A glutamate on a surface loop stood out in the binding site of the target, a bacterial DUF427 domain-containing protein. Four side chains of the starting design, an 89-residue minibinder, gathered around it.

Target sequence: MVVRVGDKVIADTTDALTLQEATYPPVYYIPLSDVDESALQRTDHSTYCPYKGDASYYSIGDLENVVWSYETPYPEVAPIEKRVAFYTNKVELTVVNTD

Starting binder: QKRFKRFEATYEENGSTYDLTIYELKDKKGDTYVYVVIDKHNEKKDERTLYIMNFPKSRFREELLKLLKSAKLSKELAEKIMKKVEEEQ

Backbone model:
């Protein structure tokens, strides 16, 4: 799985976690270790989910708050810890099948 | 907000492990909701999917079966899980 903004690779992983919540579209949570963290700027924007906890946000250049993370997720969804998700209408996300 | 774990088990099928956890939660009005987490892991393919769903306790059997099918467990395994969960209430 590869995430791009323009020609720049922001993330490249084989270890994305898929979160399937009810009938919503799946969300891919990518390990921070597979992200170019120098491309991310943490912002003061935050949101709250009663099932996951507080989300923190990052910008990529001029794309404001297009990345989010649950840094201290509730125990029920602990596997999303240390992972980030992207707004796929703002970045290019490609699922790469390897042989 | 009180979270009570009602059931926890691990199953294996077709090269995947499924960690099933079922919680009961009470909202502010005192109504009981069920929160289900299935952590599906295929280590050979390095694939991990977390299936989560919540629903009113009155719809427990119907909604849990739906979730098990959406996570692509076989009908046979899903029925075995339902029987086990109902025995351990």
């Amino acid at each position: 799985m590869v995430v791009r903004v323009g020609d720049k690779v922001i993330a490249d992983t084989t270890d994305a976690l898929t979160l399937q919540e009810a009938t919503y579209p799946p969300v891919y949570y990518i390990p921070l270790s597979d992200v170019d963290e120098s491309a991310l700027q943490r912002t003061d924007h935050s949101t709250y989910c009663p099932y996951k906890g507080d989300a923190s946000y990052y910008s990529i250049g001029d794309l404001e708050n297009v990345v989010w993370s649950y840094e201290t997720p509730y125990p029920e969804v602990a596997p999303i810890e240390k992972r980030v998700a992207f707004y796929t209408n703002k970045v290019e996300l490609t699922v790469v099948n390897t042989d | 907000q009180k979270r009570f774990k009602r059931f926890e088990a691990t199953y294996e099928e077709n090269g995947s492990t499924y960690d099933l956890t079922i919680y009961e939660l009470k909202d502010k009005k005192g109504d009981t909701y069920v929160y289900v987490v299935i952590d599906k892991h295929n280590e050979k393919k390095d694939e991990r999917t977390l299936y989560i769903m919540n629903f009113p306790k009155s719809r427990f059997r119907e909604e849990l079966l739906k979730l098990l099918k959406s996570a692509k467990l076989s009908k046979e395994l899903a029925e075995k899980i339902m029987k086990k969960v109902e025995e351990e209430q």

That residue, target Glu76, met binder Arg3, Tyr23, Tyr35 and Val37. Nearby, the binder's fourth strand paired backbone to backbone with target Thr18, Gln20 and Ala22. All structures and binding effects described here were computed, not measured.

Following mutation of binder Tyr23 to Leu and Leu50 to Glu, the complex was predicted to be less stable. Leu23 still touched target Glu76, but position 50, on the fourth strand, traded target Leu19 and Val77 for Leu17 and Pro79. A carboxylate probably suited these nonpolar neighbours poorly.

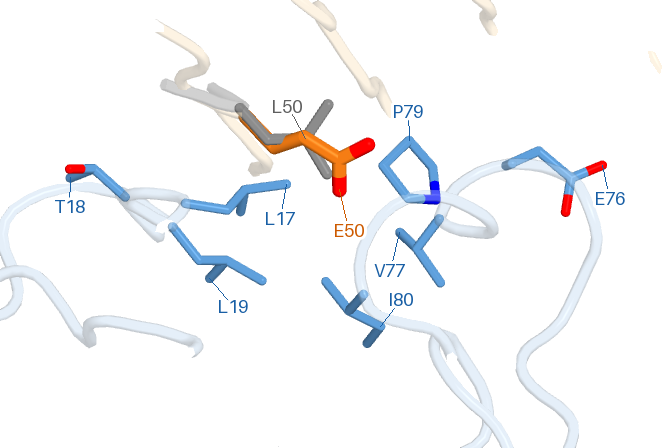
Leu50 to Glu, with the old side chain gray, the new one orange, and target residues including Leu17, Leu19, Val77 and Pro79 blue. Only one of the repeated predictions is pictured each time, with dashes for its possible hydrogen bonds; some don't hold up in repeat predictions, and the text doesn't count them.

Carrying Ile52 to Thr and Ser70 to Gln, the binder improved on the starting design in predicted binding. Thr52 kept the strand pairing while giving up packing against target Leu19, Glu21 and Val77. From the first helix, Gln70 hydrogen-bonded to the backbone of target Ala22, where the shorter serine had made no lasting contact. Both mutations were carried forward.

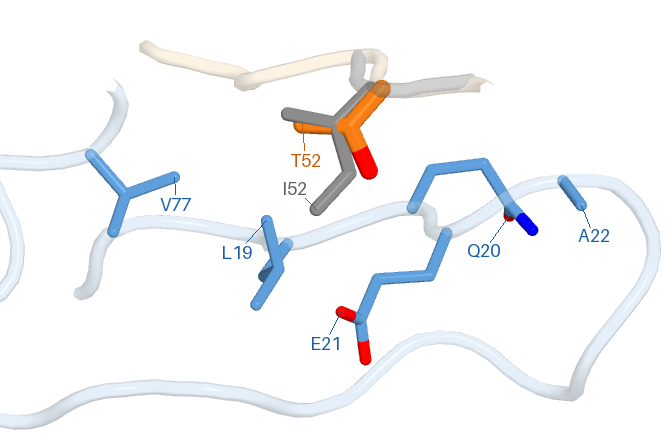
Ile52 to Thr beside target Leu19, Glu21 and Val77.

For this binder, Lys2 to Asn with Thr52 to Ile hindered modelled binding. Isoleucine recovered its old packing, while loop position 2 had no steady target contact in either form. This suggested that threonine itself was preferable at 52, although the contacts did not explain why.

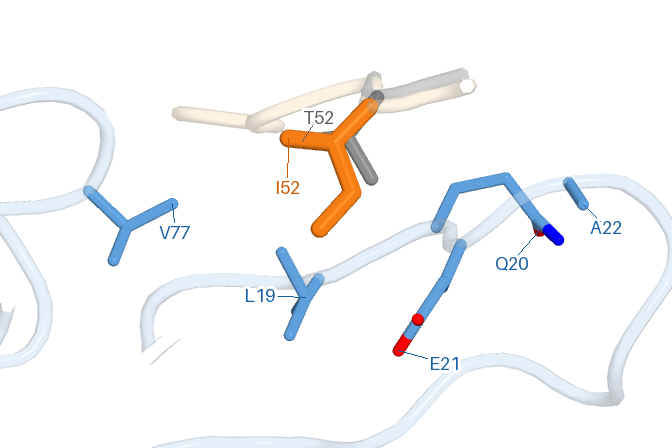
Thr52 to Ile near target Leu19, Glu21 and Val77.

The binder was altered by Tyr51 to Gln and Gln70 to Leu, and its predicted grip loosened. Gln51 added hydrogen bonds to the backbone of target Gln20 and Ala22, while Leu70 lay against target Thr23 and could not make its predecessor's hydrogen bond. Losing that bond or the aromatic ring may have outweighed the gains.

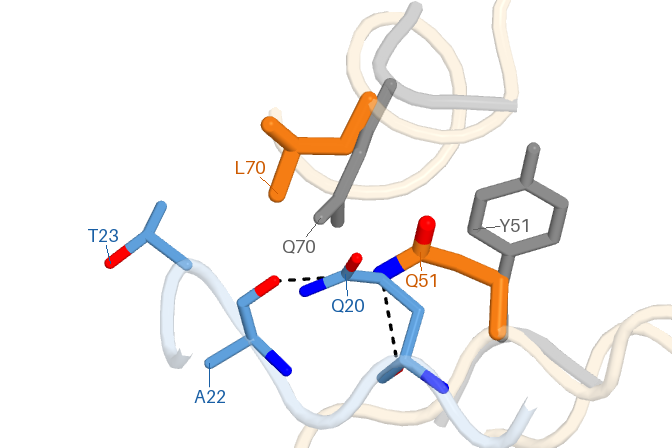
Tyr51 to Gln and Gln70 to Leu with target Gln20, Ala22 and Thr23.

Following Tyr33 to Phe, Tyr35 to Ile, Leu50 to His and Asn54 to Ile, the modelled complex was far less stable. Target Tyr51 lost its packing with third-strand positions 33 and 35 and its hydrogen bond with binder Asn54. His50 bonded to the backbone of target Glu76 but put a polar ring among nonpolar residues. Either effect could have been costly.

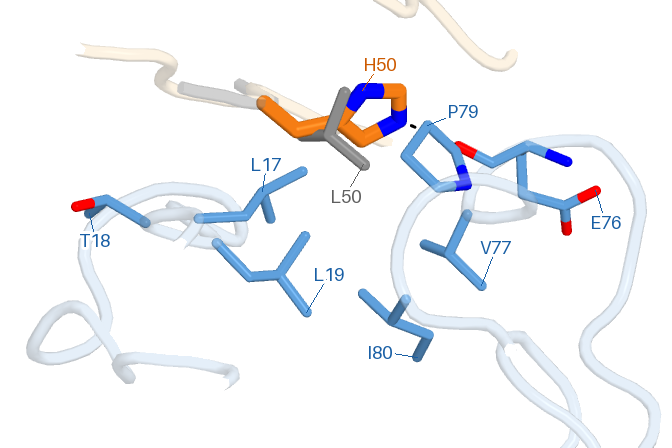
Leu50 to His among target Leu17, Leu19, Glu76, Val77 and Pro79.

Carrying Thr49 to Ser and Leu50 to Met, the mutant was greatly impaired in predicted binding relative to the best design so far. Lacking threonine's methyl group, Ser49 only grazed target Thr18, and Met50 exchanged target Leu19 for Val77. Side-chain shape seemed to matter along this strand even when polarity changed little.

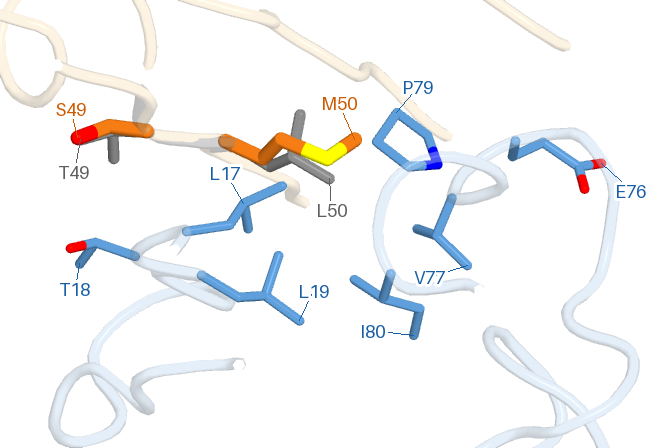
Leu50 to Met and Thr49 to Ser near target Thr18, Leu19 and Val77.

The combination of Leu25 to Phe, Val37 to Thr, Asp39 to Asn and Thr49 to Ile was computed to be roughly binding-neutral and was not kept. Phe25 reached target Tyr51 from the second strand, Thr37 and Ile49 retained target Glu76 and Thr18 respectively, and Asn39 remained peripheral. Binder Arg48 gained a salt bridge to target Asp15 but left Pro79, so gains and losses perhaps cancelled.

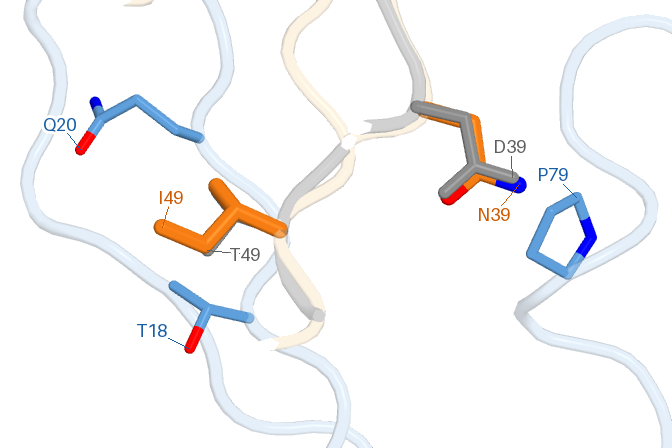
Thr49 to Ile and Asp39 to Asn with target Thr18, Gln20 and Pro79.

The binder was altered by Tyr35 to Asp, Val37 to Ala, Asp39 to Ser and Tyr51 to Pro. Its expected grip loosened sharply, and it could not be placed reliably on the target. Plausibly, Asp35 repelled target Glu76, or proline, which lacks a backbone NH, distorted the pairing strand.

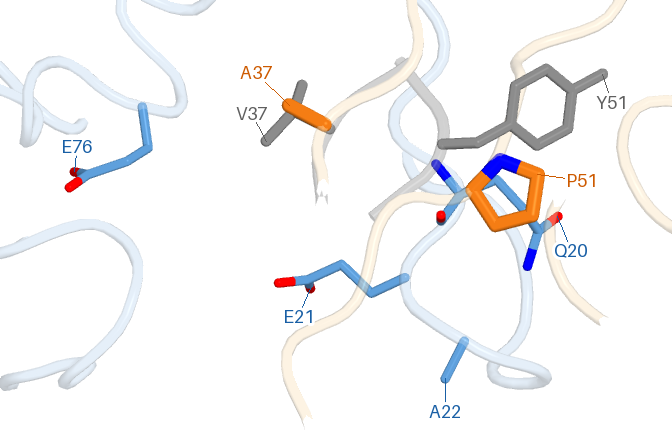
Tyr51 to Pro and Val37 to Ala, overlaid on the earlier design's pose, with target Gln20 and Glu76.

Following Tyr33 to Arg and Gln70 to Met, the complex was predicted to be about equally stable, and neither mutation was retained. Arg33 replaced packing against target Tyr51 with a hydrogen bond. Met70 made the opposite trade, losing a hydrogen bond and resting against target Ala22 and Thr23. Both positions appeared to accept more than one chemistry.

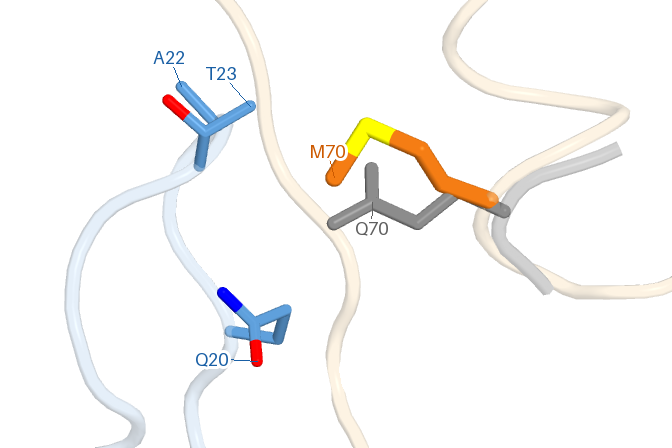
Gln70 to Met beside target Gln20, Ala22 and Thr23.

Carrying Tyr35 to Asn and Arg48 to Lys, the mutant fell behind the best design so far in computed binding. The small Asn35 lost target Tyr51 and scarcely reached Glu76. Lys48 formed a salt bridge with target Asp15 but gave up Leu17 and Pro79. The new charge pair apparently did not repay the lost packing.

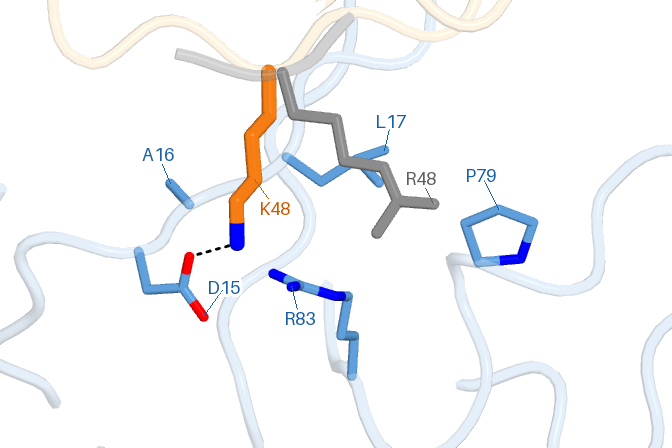
Arg48 to Lys near target Asp15, Leu17, Pro79 and Arg83.

For this binder, Tyr23 to Asn with Tyr35 to Met was about neutral for predicted binding and was not adopted. Asn23 hydrogen-bonded to target Glu76 from the second strand. Met35 still spanned target Tyr51 and Glu76, suggesting that a long nonpolar side chain could stand in for the ring.

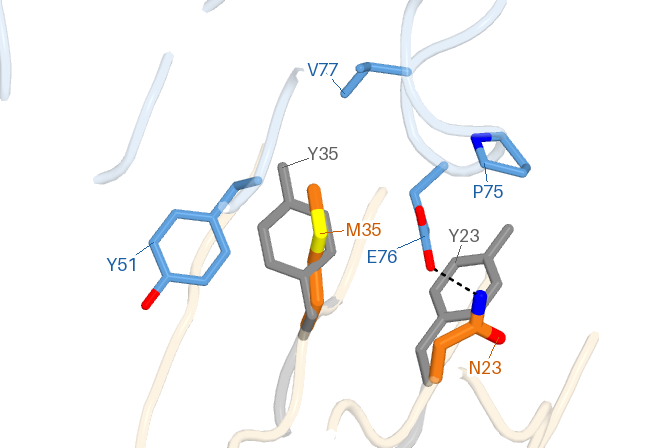
Tyr35 to Met and Tyr23 to Asn with target Tyr51 and Glu76.

The binder was altered by Thr49 to His and Tyr51 to Gln, which loosened its modelled hold. His49 touched target Thr18 and Gln20, and Gln51 stayed against Gln20, but binder Gln70 lost its bond to target Ala22. Glutamine at 51 had again accompanied a setback, though never as the sole mutation.

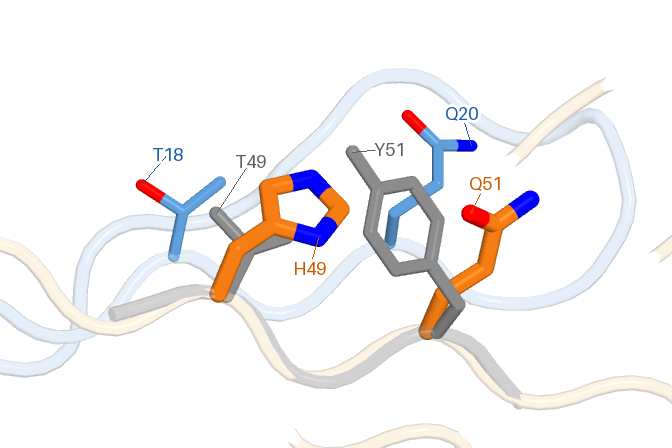
Thr49 to His and Tyr51 to Gln beside target Thr18 and Gln20.

Following Arg3 to Ala and Tyr51 to Phe in the binder, the predicted complex was more stable, and this became the best design so far. Ala3, in the N-terminal loop, still touched target Glu76 without the salt bridge, while binder Gln1 took over the contact with target Tyr74. Phe51 packed against target Gln20 as tyrosine had. The salt bridge and hydroxyl seemed dispensable, but the contacts left the gain largely unexplained.

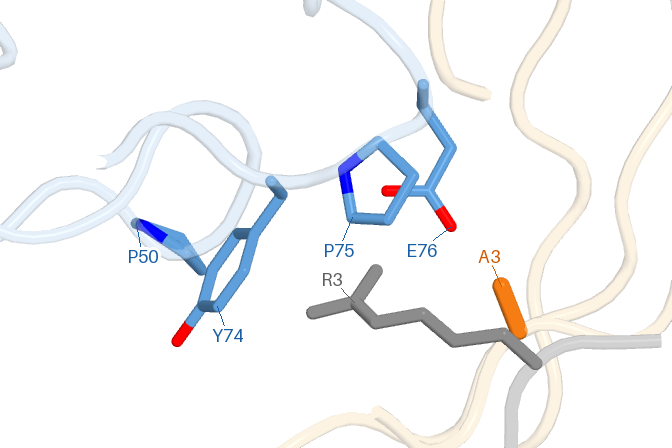
Arg3 to Ala near target Pro50, Tyr74 and Glu76.

Carrying Tyr23 to Leu, Tyr35 to Glu, Leu50 to His and Phe51 to His, the binder was severely impaired in predicted binding, with no trustworthy bound arrangement. Position 35 had lain against target Glu76, so an acid there may have been repelled. His50 also removed the leucine that had covered target Leu19 and Pro79.

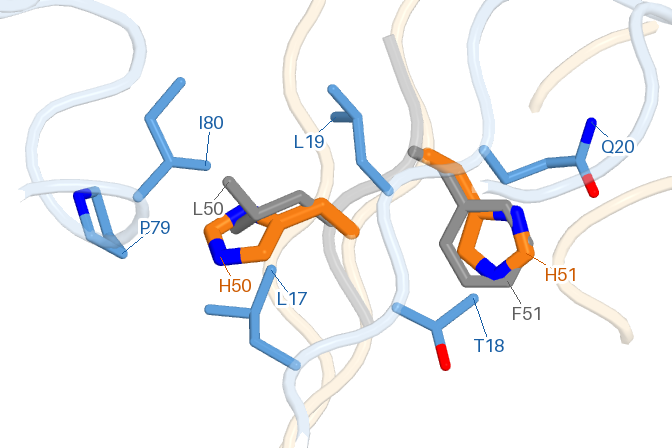
Leu50 to His and Phe51 to His, superimposed on the earlier design's pose, with target Leu19, Gln20 and Pro79.

Together, Arg48 to Tyr, Leu50 to Glu, Thr52 to Ser and Gln70 to His strongly hindered computed binding. The binder's placement was too uncertain to read new contacts. The old residues at 48, 50 and 52 had all paired with the target backbone, and a charge in their midst was one likely liability.

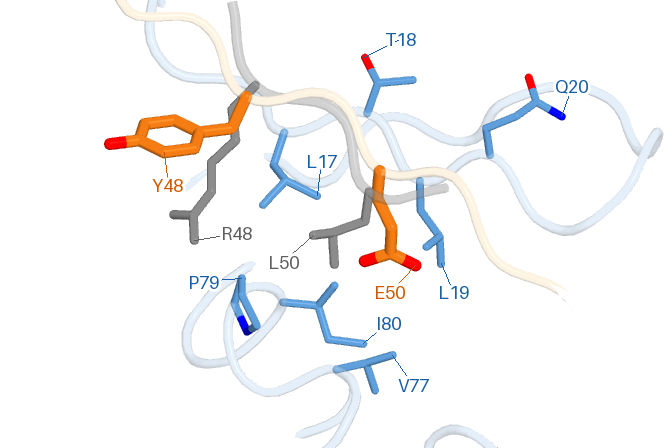
Leu50 to Glu and Arg48 to Tyr, laid onto the earlier design's pose, with target Leu17, Leu19 and Pro79.

The binder was altered by Gln1 to Asn, Tyr33 to Ile, Phe51 to Tyr and Lys72 to Gly. Its predicted grip tightened, and all four mutations were carried forward. Asn1 kept the packing against target Tyr74, bonded to it through its own backbone, and added a hydrogen bond to the backbone of target Pro50. Positions 33 and 51 kept their partners, binder Leu25 gained target Tyr51, and loop residue Gly72 made no steady contact. Better anchoring of the N-terminus was a plausible cause, though no mutant isolated it.

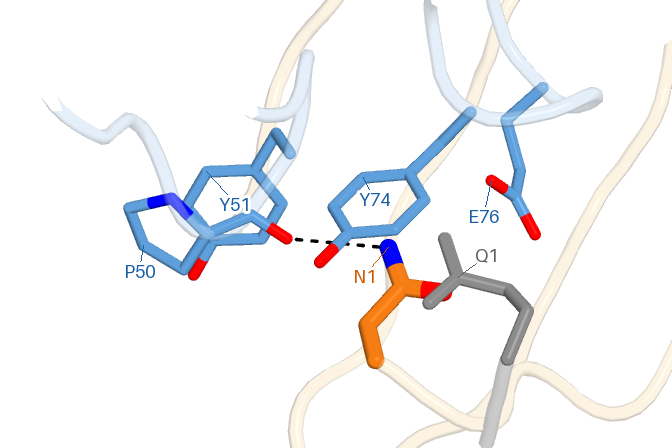
Gln1 to Asn, with the old binder laid onto the new pose, near target Pro50 and Tyr74.

Following Tyr23 to Asn and Leu50 to Tyr, the modelled complex was much less stable. Tyr50 added target Leu17 and Val77 to leucine's contacts, but Asn23 hardly reached target Glu76, and binder Ala3 and Tyr35 lost target Glu76 and Val77 respectively. Since Asn23 had been tolerated alongside Met35, the bulky ring was the likelier cause, perhaps wedging the surfaces apart.

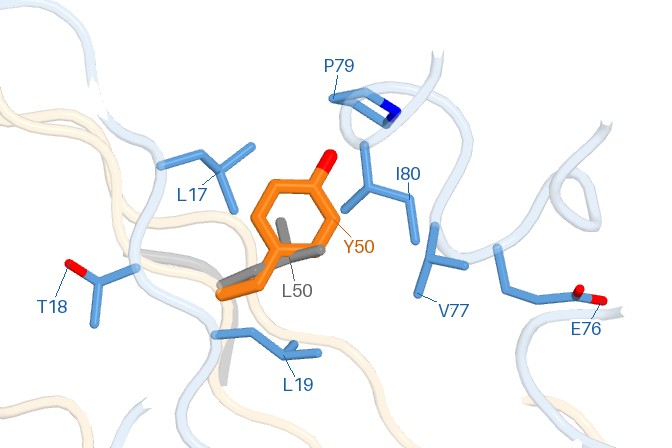
Leu50 to Tyr among target Leu17, Leu19, Val77 and Pro79.

Carrying Tyr35 to Asp and Thr49 to Asp, the mutant was expected to bind far more weakly than the best design so far. Asp35 still touched target Tyr51 but lost its packing with target Glu76 and Val77, and its charge sat close enough to the glutamate to suggest repulsion. Asp49 exchanged packing against target Thr18 for a hydrogen bond.

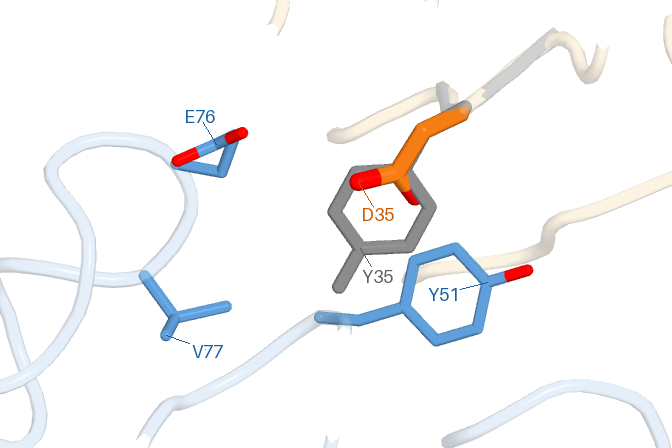
Tyr35 to Asp beside target Tyr51, Glu76 and Val77.

The best design overall carried Gln1 to Asn, Arg3 to Ala, Tyr33 to Ile, Ile52 to Thr, Ser70 to Gln and Lys72 to Gly. It was predicted to bind far better than the start, through a confidently modelled interface.

Final binder: NKAFKRFEATYEENGSTYDLTIYELKDKKGDTIVYVVIDKHNEKKDERTLYTMNFPKSRFREELLKLLKQAGLSKELAEKIMKKVEEEQ

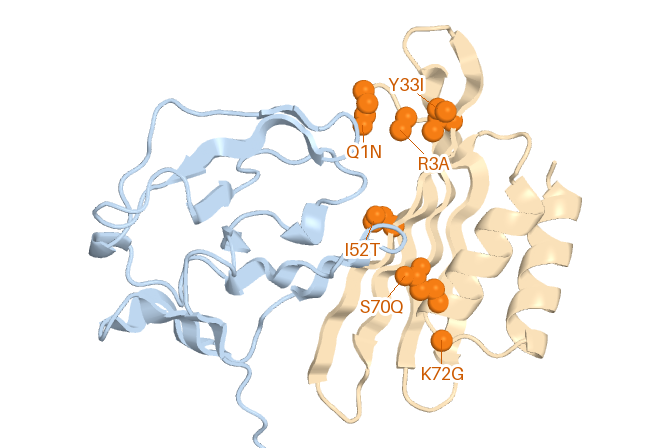
The whole final complex, with the target pale blue, the binder pale orange and side chains that differ from the start as orange spheres.

For this target, the predictions favored a binder strand whose residues 48, 50 and 52 paired with the backbone of target Thr18, Gln20 and Ala22. Along that strand they favored arginine at 48, a beta-branched residue at 49, leucine at 50 against target Leu19 and Pro79, tyrosine or phenylalanine at 51, and threonine at 52. Beside it, they favored tyrosine or methionine at binder position 35 to span target Tyr51 and Glu76. At the edges, binder Asn1 and Gln70 supplied hydrogen bonds to the target backbone, and alanine sufficed at position 3.

The predictions disfavored acidic or short side chains at binder position 35, glutamine, histidine or proline at 51, and every replacement tried for Leu50, although each of these came with other mutations. Extra contacts and salt bridges were not reliable signs of stronger predicted binding.